User: An arginine on one of the target's strands meets two of the binder's helices at once. What surrounds it? The target is an RNase A-like domain-containing protein from Pseudomonadaceae, and the binder is an 84-residue minibinder.

Target: MLAKHVAQSEAQLLSRLSAKPKITGSSSFYDRTVAEKAVSQTLDMKQTEIANWLSGSASRLRLDHTLSNPIGISVARGASGAVDANSIRVILVRDSKIPTGYKILTALPAVP

Starting binder: DNPNGIDFNFLRDLVSKFPGKDRRKLEKLLKKAEKAPPEKQSQILFKIADVAEKVIESGSLSSSEAAEVKLDIEALYLIIGAMP

Predicted starting complex, target first:
Amino acid sequence: MLAKHVAQSEAQLLSRLSAKPKITGSSSFYDRTVAEKAVSQTLDMKQTEIANWLSGSASRLRLDHTLSNPIGISVARGASGAVDANSIRVILVRDSKIPTGYKILTALPAVP
Amino acid sequence: DNPNGIDFNFLRDLVSKFPGKDRRKLEKLLKKAEKAPPEKQSQILFKIADVAEKVIESGSLSSSEAAEVKLDIEALYLIIGAMP
Repeated sequence: MLAKHVAQSEAQLLSRLSAKPKITGSSSFYDRTVAEKAVSQTLDMKQTEIANWLSGSASRLRLDHTLSNPIGISVARGASGAVDANSIRVILVRDSKIPTGYKILTALPAVP
Repeated sequence: DNPNGIDFNFLRDLVSKFPGKDRRKLEKLLKKAEKAPPEKQSQILFKIADVAEKVIESGSLSSSEAAEVKLDIEALYLIIGAMP
């Protein structure tokens, strides 16, 4: 799951934007260790929001969080290169087969 | 197998939110994505997102249904953006 959003170069991110004209940006965590830590920190910081969502009826939860250090790089459409990113977006889906009641659908550094 | 790691349960759940002919159209696209070679899957996922956006624009979904689908479409674009 996170392997698709890790360790991509600026050139790889630019190539994805060129190949997929409908997306507004592309991003990658620096590596898998940084990605796992950033996701874990985000889930920890958002525990109240997650609990509220699990008790409600919405099918998805979007979590946006800004960390104190960069976690990857991002390229917005139209940009000539990548910049460091310190914000993360995590999207959760419900999964009754998992003890927490949810799983991560996707997670990536936010593109400004 | 599933080299792109696509969560087809997420996609089935998204499709299930649509009624009538819109659901059937999306189900056909989903089956096409399941059978497609990995290099063709992002194109089909873009088509699913496009159909879903047009249904929202038509006003045929309630405001709460539309809000749920808008988040699903956002997630779908993020997933597509991660594909090679």

Reply: That is Arg60, which lies near the target's hydrophobic Ile91 and Leu105 in a site rich in lysine and arginine. All structures and outcomes here are computed, not measured. Each trial modifies the incumbent, the best design so far. Mutated residues belong to the binder, and their contact partners to the target.

User: Do tryptophan in place of both Asn4 and Phe10, and tyrosine in place of Phe46, make a stronger or weaker candidate?

Reply: Weaker, the prediction says. Tyr46 gains a hydrogen bond to Lys22's backbone but leaves Ile23, while Trp10 trades Arg60 for Val93. The binder shifts, and its Asp13 loses a salt bridge to Arg60.

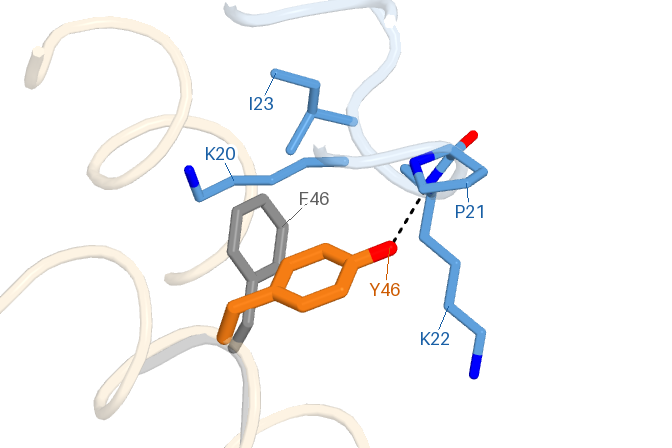
Tyrosine in place of Phe46 near Lys22 and Ile23, poses overlaid, with the old side chain gray, the new orange and the target blue. Each close-up shows one of several predicted models, with close polar atoms joined by dashes; only those that persist from model to model count as bonds in the text.

User: Would leucine in place of Pro3, alanine in place of Ser42 and methionine in place of Tyr77 be an upgrade?

Reply: No, a large predicted downgrade. Met77 settles against Lys22 and Ile23, but the other two lose their glancing contacts. The binder's Leu78 also leaves Arg89 and Ile91, which may matter more.

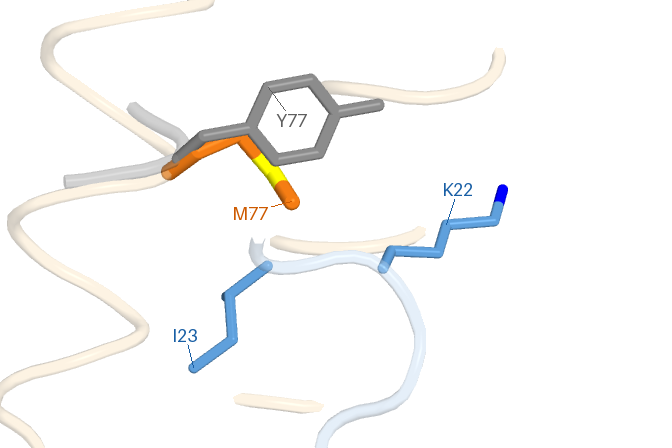
Methionine in place of Tyr77, beside Lys22 and Ile23.

User: Would tyrosine in place of both Glu74 and Ala82, with aspartate in place of Met83, destabilise the complex?

Reply: Yes, severely in the model, which finds no reliable binding arrangement. Glu74 pairs with Arg62 and Arg89, and neutral tyrosine cannot replace those salt bridges.

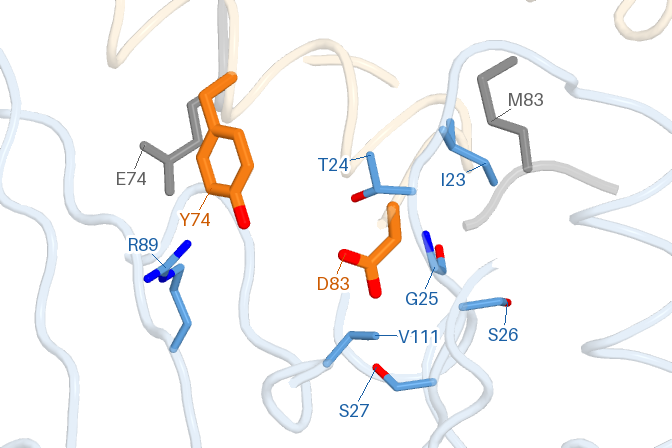
Tyrosine in place of Glu74 and aspartate in place of Met83, overlaid on the incumbent's pose near Ser26 and Arg89.

User: Could phenylalanine in place of Lys17 and alanine in place of Gly81 weaken the interaction?

Reply: Yes, greatly, by prediction, leaving the placement uncertain. Lys17 hydrogen-bonds to Ser59 and Gly81 only grazes the target, which hardly explains so large a drop.

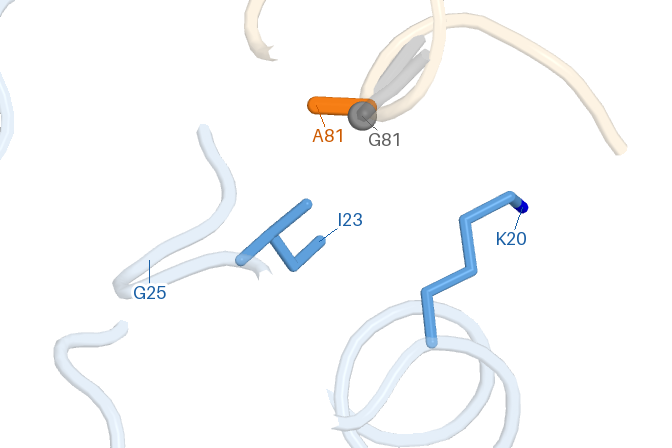
Alanine in place of Gly81, overlaid on the incumbent's pose near Lys20 and Ile23.

User: With tyrosine in place of both Phe10 and Phe46, and asparagine in place of Asp13, is the complex more or less stable?

Reply: Less stable, as computed. Tyr46 again bonds to Lys22's backbone, but Asn13 gives up the salt bridge to Arg60, and Tyr10 leaves that arginine too.

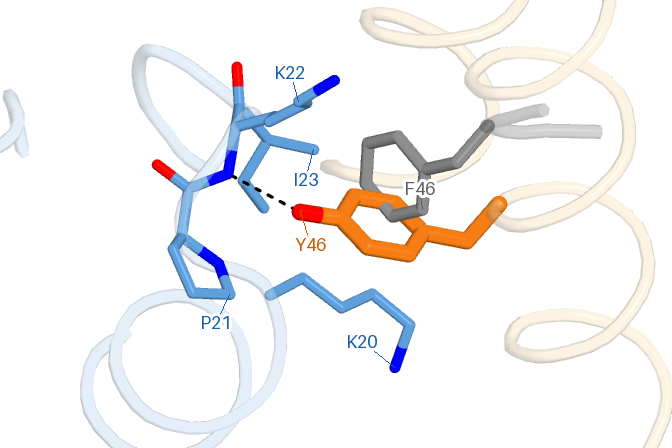
Tyrosine in place of Phe46, beside Lys20, Lys22 and Ile23.

User: Would glutamate in place of Leu78 and serine in place of Pro84 loosen the hold?

Reply: Yes, the predicted hold is far looser, with no dependable pose. Leu78, on the fourth helix, covers Ile91 and Leu108, where burying a charge is probably costly.

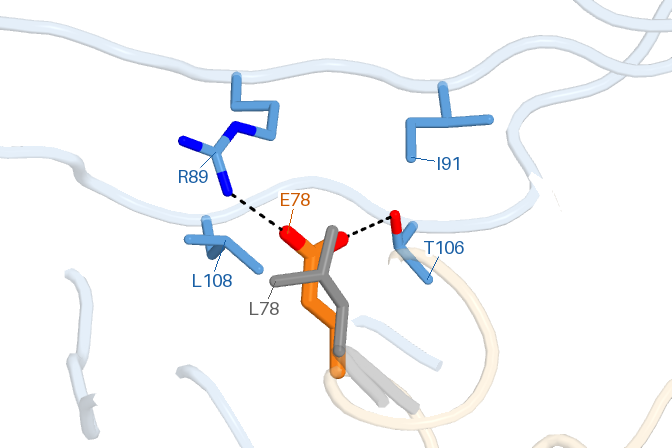
Glutamate in place of Leu78, near Arg89, Ile91 and Leu108.

User: Is the candidate stronger or weaker with tyrosine in place of both Phe10 and Lys17?

Reply: It is predicted to be weaker. Tyr10 keeps Arg60 and Leu105 and adds Val93, but Tyr17 loses the Ser59 hydrogen bond. The binder's Asp13 again parts from Arg60.

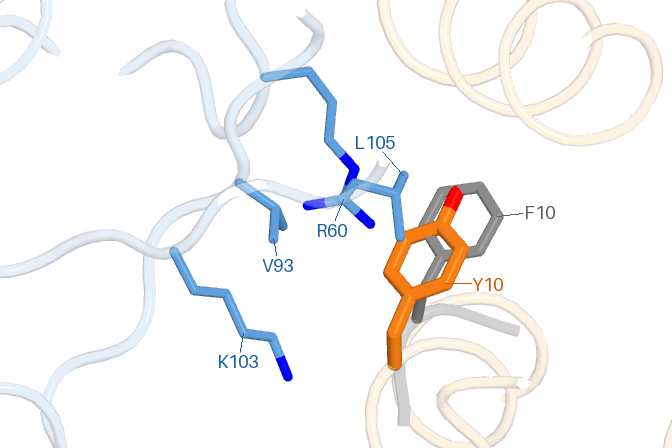
Tyrosine in place of Phe10, among Arg60, Val93 and Leu105.

User: Are methionine in place of Asn4, leucine in place of Gly5 and glutamate in place of Asp7 an upgrade?

Reply: No, a steep computed downgrade, without a convincing pose. Asp7 pairs with Lys103; lengthening it, or losing a flexible glycine, may disturb this N-terminal loop.

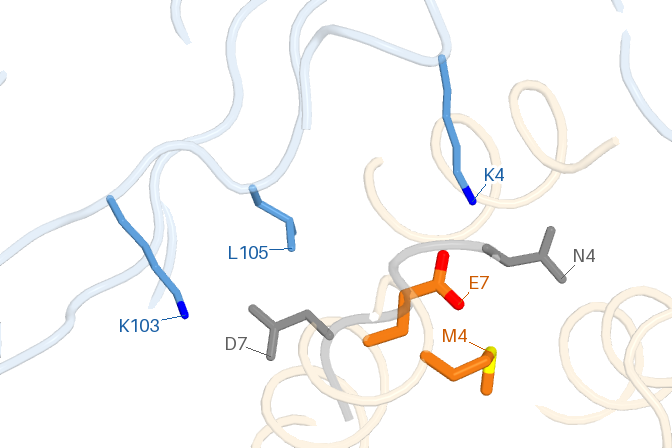
Glutamate in place of Asp7 and methionine in place of Asn4, near Lys4, Lys103 and Leu105.

User: Would valine in place of Gly5 and isoleucine in place of Phe10 destabilise the complex?

Reply: Yes, heavily, and the model cannot place the binder confidently. Phe10, on the first helix, spans Arg60 and Leu105, which a shorter, branched side chain may not manage.

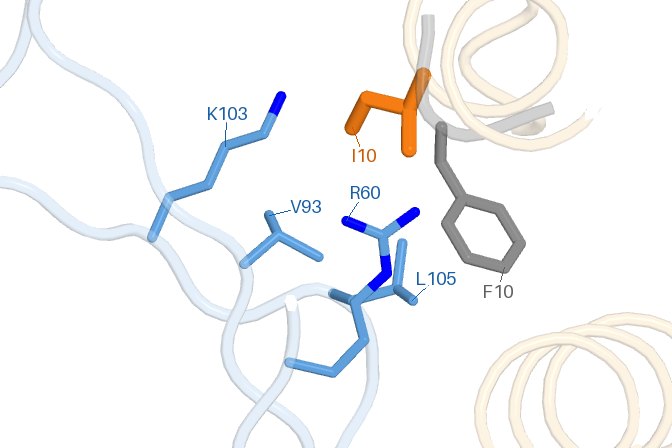
Isoleucine in place of Phe10, overlaid on the incumbent's pose near Arg60 and Leu105.

User: Could tyrosine in place of Asn4, leucine in place of Phe10 and aspartate in place of Met83 weaken the interaction?

Reply: Yes, a major weakening is expected, with no trustworthy pose. Met83 bonds to Lys20 through its backbone, so the missing ring at position 10 is a plausible but unproven cause.

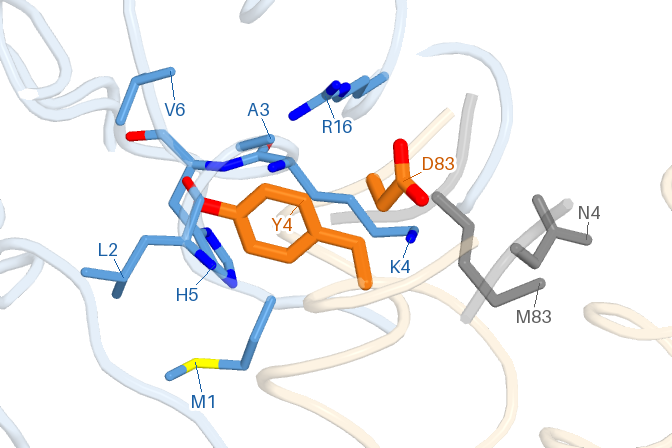
Tyrosine in place of Asn4 and aspartate in place of Met83, overlaid on the incumbent's pose near Lys4 and Arg16.

User: With isoleucine in place of both Ala75 and Leu78, and glutamine in place of Ala82, is the complex more or less stable?

Reply: More stable, by prediction, so this becomes the incumbent. Ile75 adds Arg60 to alanine's Ile91 contact, while Ile78 retains only Leu108. Gln82 gains hydrogen bonds to His5, Thr106 and Ala107's backbone, plausibly anchoring the fourth helix's end.

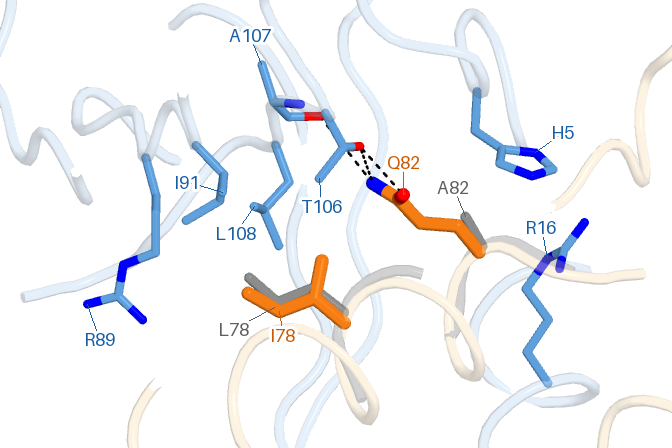
Glutamine in place of Ala82 and isoleucine in place of Leu78, near His5, Thr106, Ala107 and Leu108.

User: Would tyrosine in place of Gly5, tryptophan in place of Phe46 and glutamine in place of Glu74 loosen the hold?

Reply: Yes, it loosens in the model. Tyr5 bonds to Lys4 and Trp46 keeps phenylalanine's partners. Gln74, however, exchanges the salt bridges to Arg62 and Arg89 for a hydrogen bond to Arg62, suggesting that charge matters here.

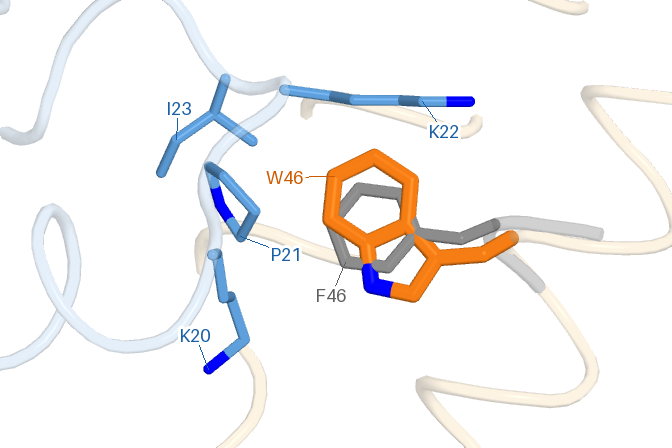
Tryptophan in place of Phe46, beside Lys20, Lys22 and Ile23.

User: Do isoleucine in place of Phe10 and tryptophan in place of Tyr77 make a stronger or weaker candidate?

Reply: Much weaker, as modelled. Ile10 keeps Leu105 but misses Arg60, and Trp77 loses Lys22. The binder's Asp7 also lets go of Lys103.

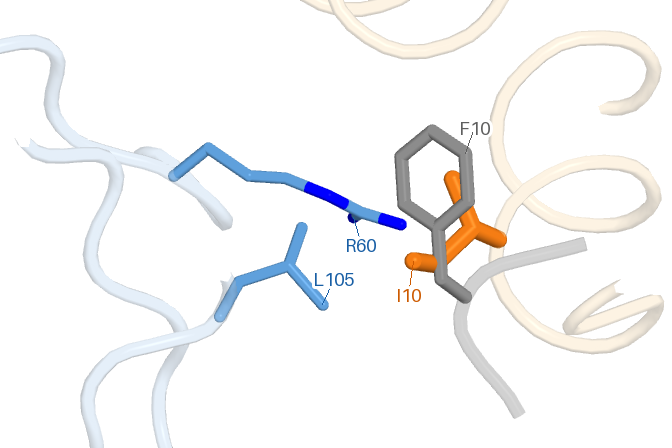
Isoleucine in place of Phe10, near Arg60 and Leu105.

User: Would phenylalanine in place of Lys17, valine in place of Ile56 and alanine in place of Gly81 be an upgrade?

Reply: Yes, a predicted upgrade, and all three carry forward. Ala81 now nestles against Ile23. Phe17 drops the Ser59 bond but removes a positive charge near Arg60, and Val56 makes no lasting contact. Phe17 and Ala81 fared badly in the starting design, so their effect apparently depends on the other mutations.

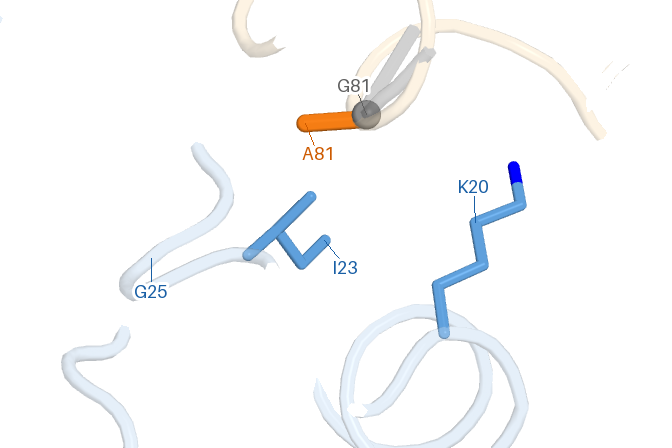
Alanine in place of Gly81, beside Lys20, Ile23 and Gly25.

User: Would glutamate in place of Asp72, valine in place of Ile75 and serine in place of Gln82 destabilise the complex?

Reply: Yes, sharply, the prediction says. Glu72 preserves the Arg60 salt bridge, but Val75 no longer reaches that arginine. Ser82 loses glutamine's bonds to His5, Thr106 and Ala107, probably because it is too short.

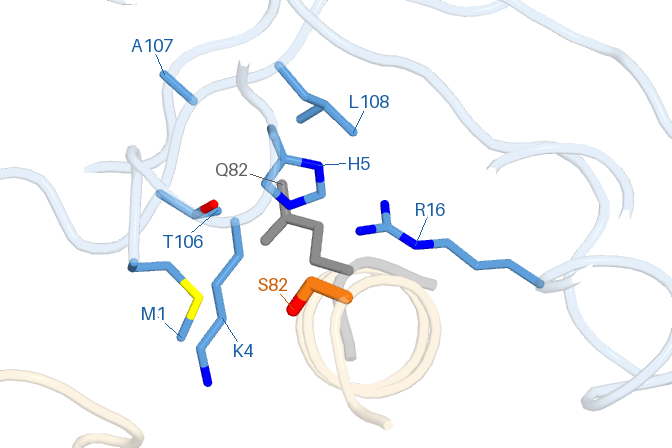
Serine in place of Gln82, near Lys4, His5, Thr106 and Ala107.

User: Could valine in place of Phe10 and glutamine in place of Asp50 weaken the interaction?

Reply: Yes, the computed loss is large. Val10 keeps Arg60 but loses Leu105, and Gln50 forfeits the salt bridge that Asp50 makes with Lys22 in the incumbent.

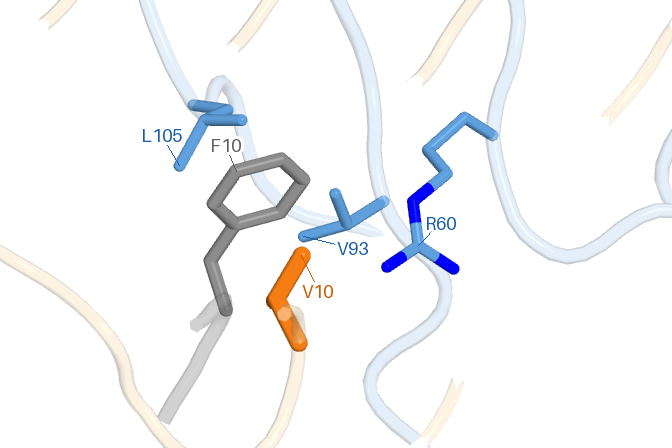
Valine in place of Phe10, near Arg60, Val93 and Leu105.

User: With valine in place of Leu30 and aspartate in place of Phe46, is the complex more or less stable?

Reply: More stable in the model, making this the incumbent. On the third helix, Asp46 trades packing against Lys20, Lys22 and Ile23 for a salt bridge to Lys22. An acid plausibly suits this lysine-rich loop, though Val30 could help indirectly without contacting the target.

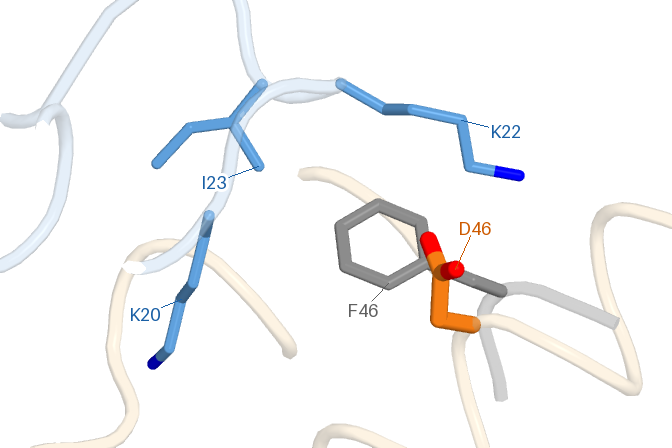
Aspartate in place of Phe46, beside Lys20, Lys22 and Ile23.

User: Would serine in place of Gly5 and glutamate in place of Tyr77 loosen the hold?

Reply: Yes, the predicted hold is far looser. Ser5 gains a backbone bond to Lys4, but Glu77 loses tyrosine's packing and hydrogen bond with Lys22. The binder's Asp46 loses its salt bridge too, so another acid does not necessarily help.

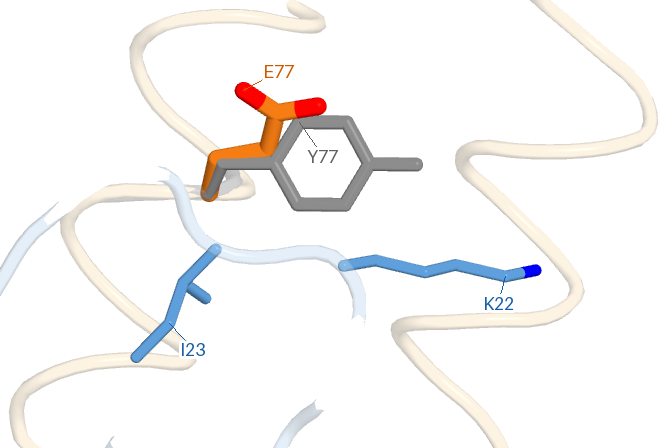
Glutamate in place of Tyr77, near Lys22 and Ile23.

User: Which design comes out best, and what does this target want?

Reply: The best carries Phe17, Val30, Asp46, Val56, Ile75, Ile78, Ala81 and Gln82. Its modelled interface is confident, and it is predicted to bind far better than the starting design.

Final binder: DNPNGIDFNFLRDLVSFFPGKDRRKLEKLVKKAEKAPPEKQSQILDKIADVAEKVVESGSLSSSEAAEVKLDIEILYIIIAQMP

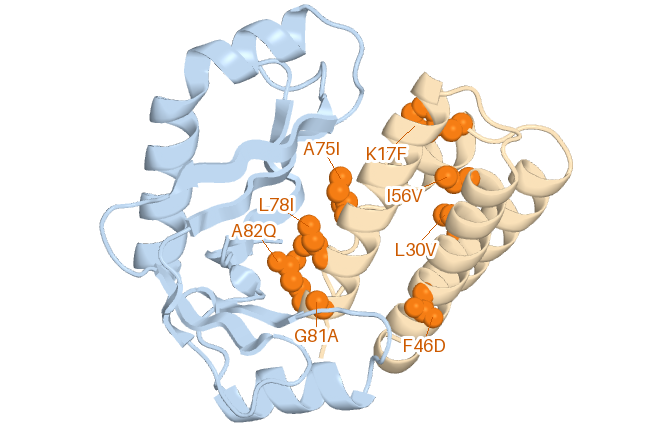
The final complex, target pale blue and binder pale orange, with changed side chains as orange spheres.

Since mutations come in groups, individual credit is uncertain. The predictions favor binder acids facing the target's positive residues: Asp7 at Lys103, Asp13 and Asp72 at Arg60, Glu74 at Arg62 and Arg89, and Asp46 and perhaps Asp50 at Lys22.

They also favor hydrophobic binder side chains, with Phe10 across Arg60 and Leu105, Ile75 and Ile78 over Ile91, and a small Ala81 against Ile23. The binder's Tyr77 holds Lys22, and its long, polar Gln82 reaches His5, Thr106 and Ala107.

They argue against neutralising the binder's salt-bridging acids, putting a charge at position 78, shortening Gln82, or replacing Gly5, Phe10 or Tyr77.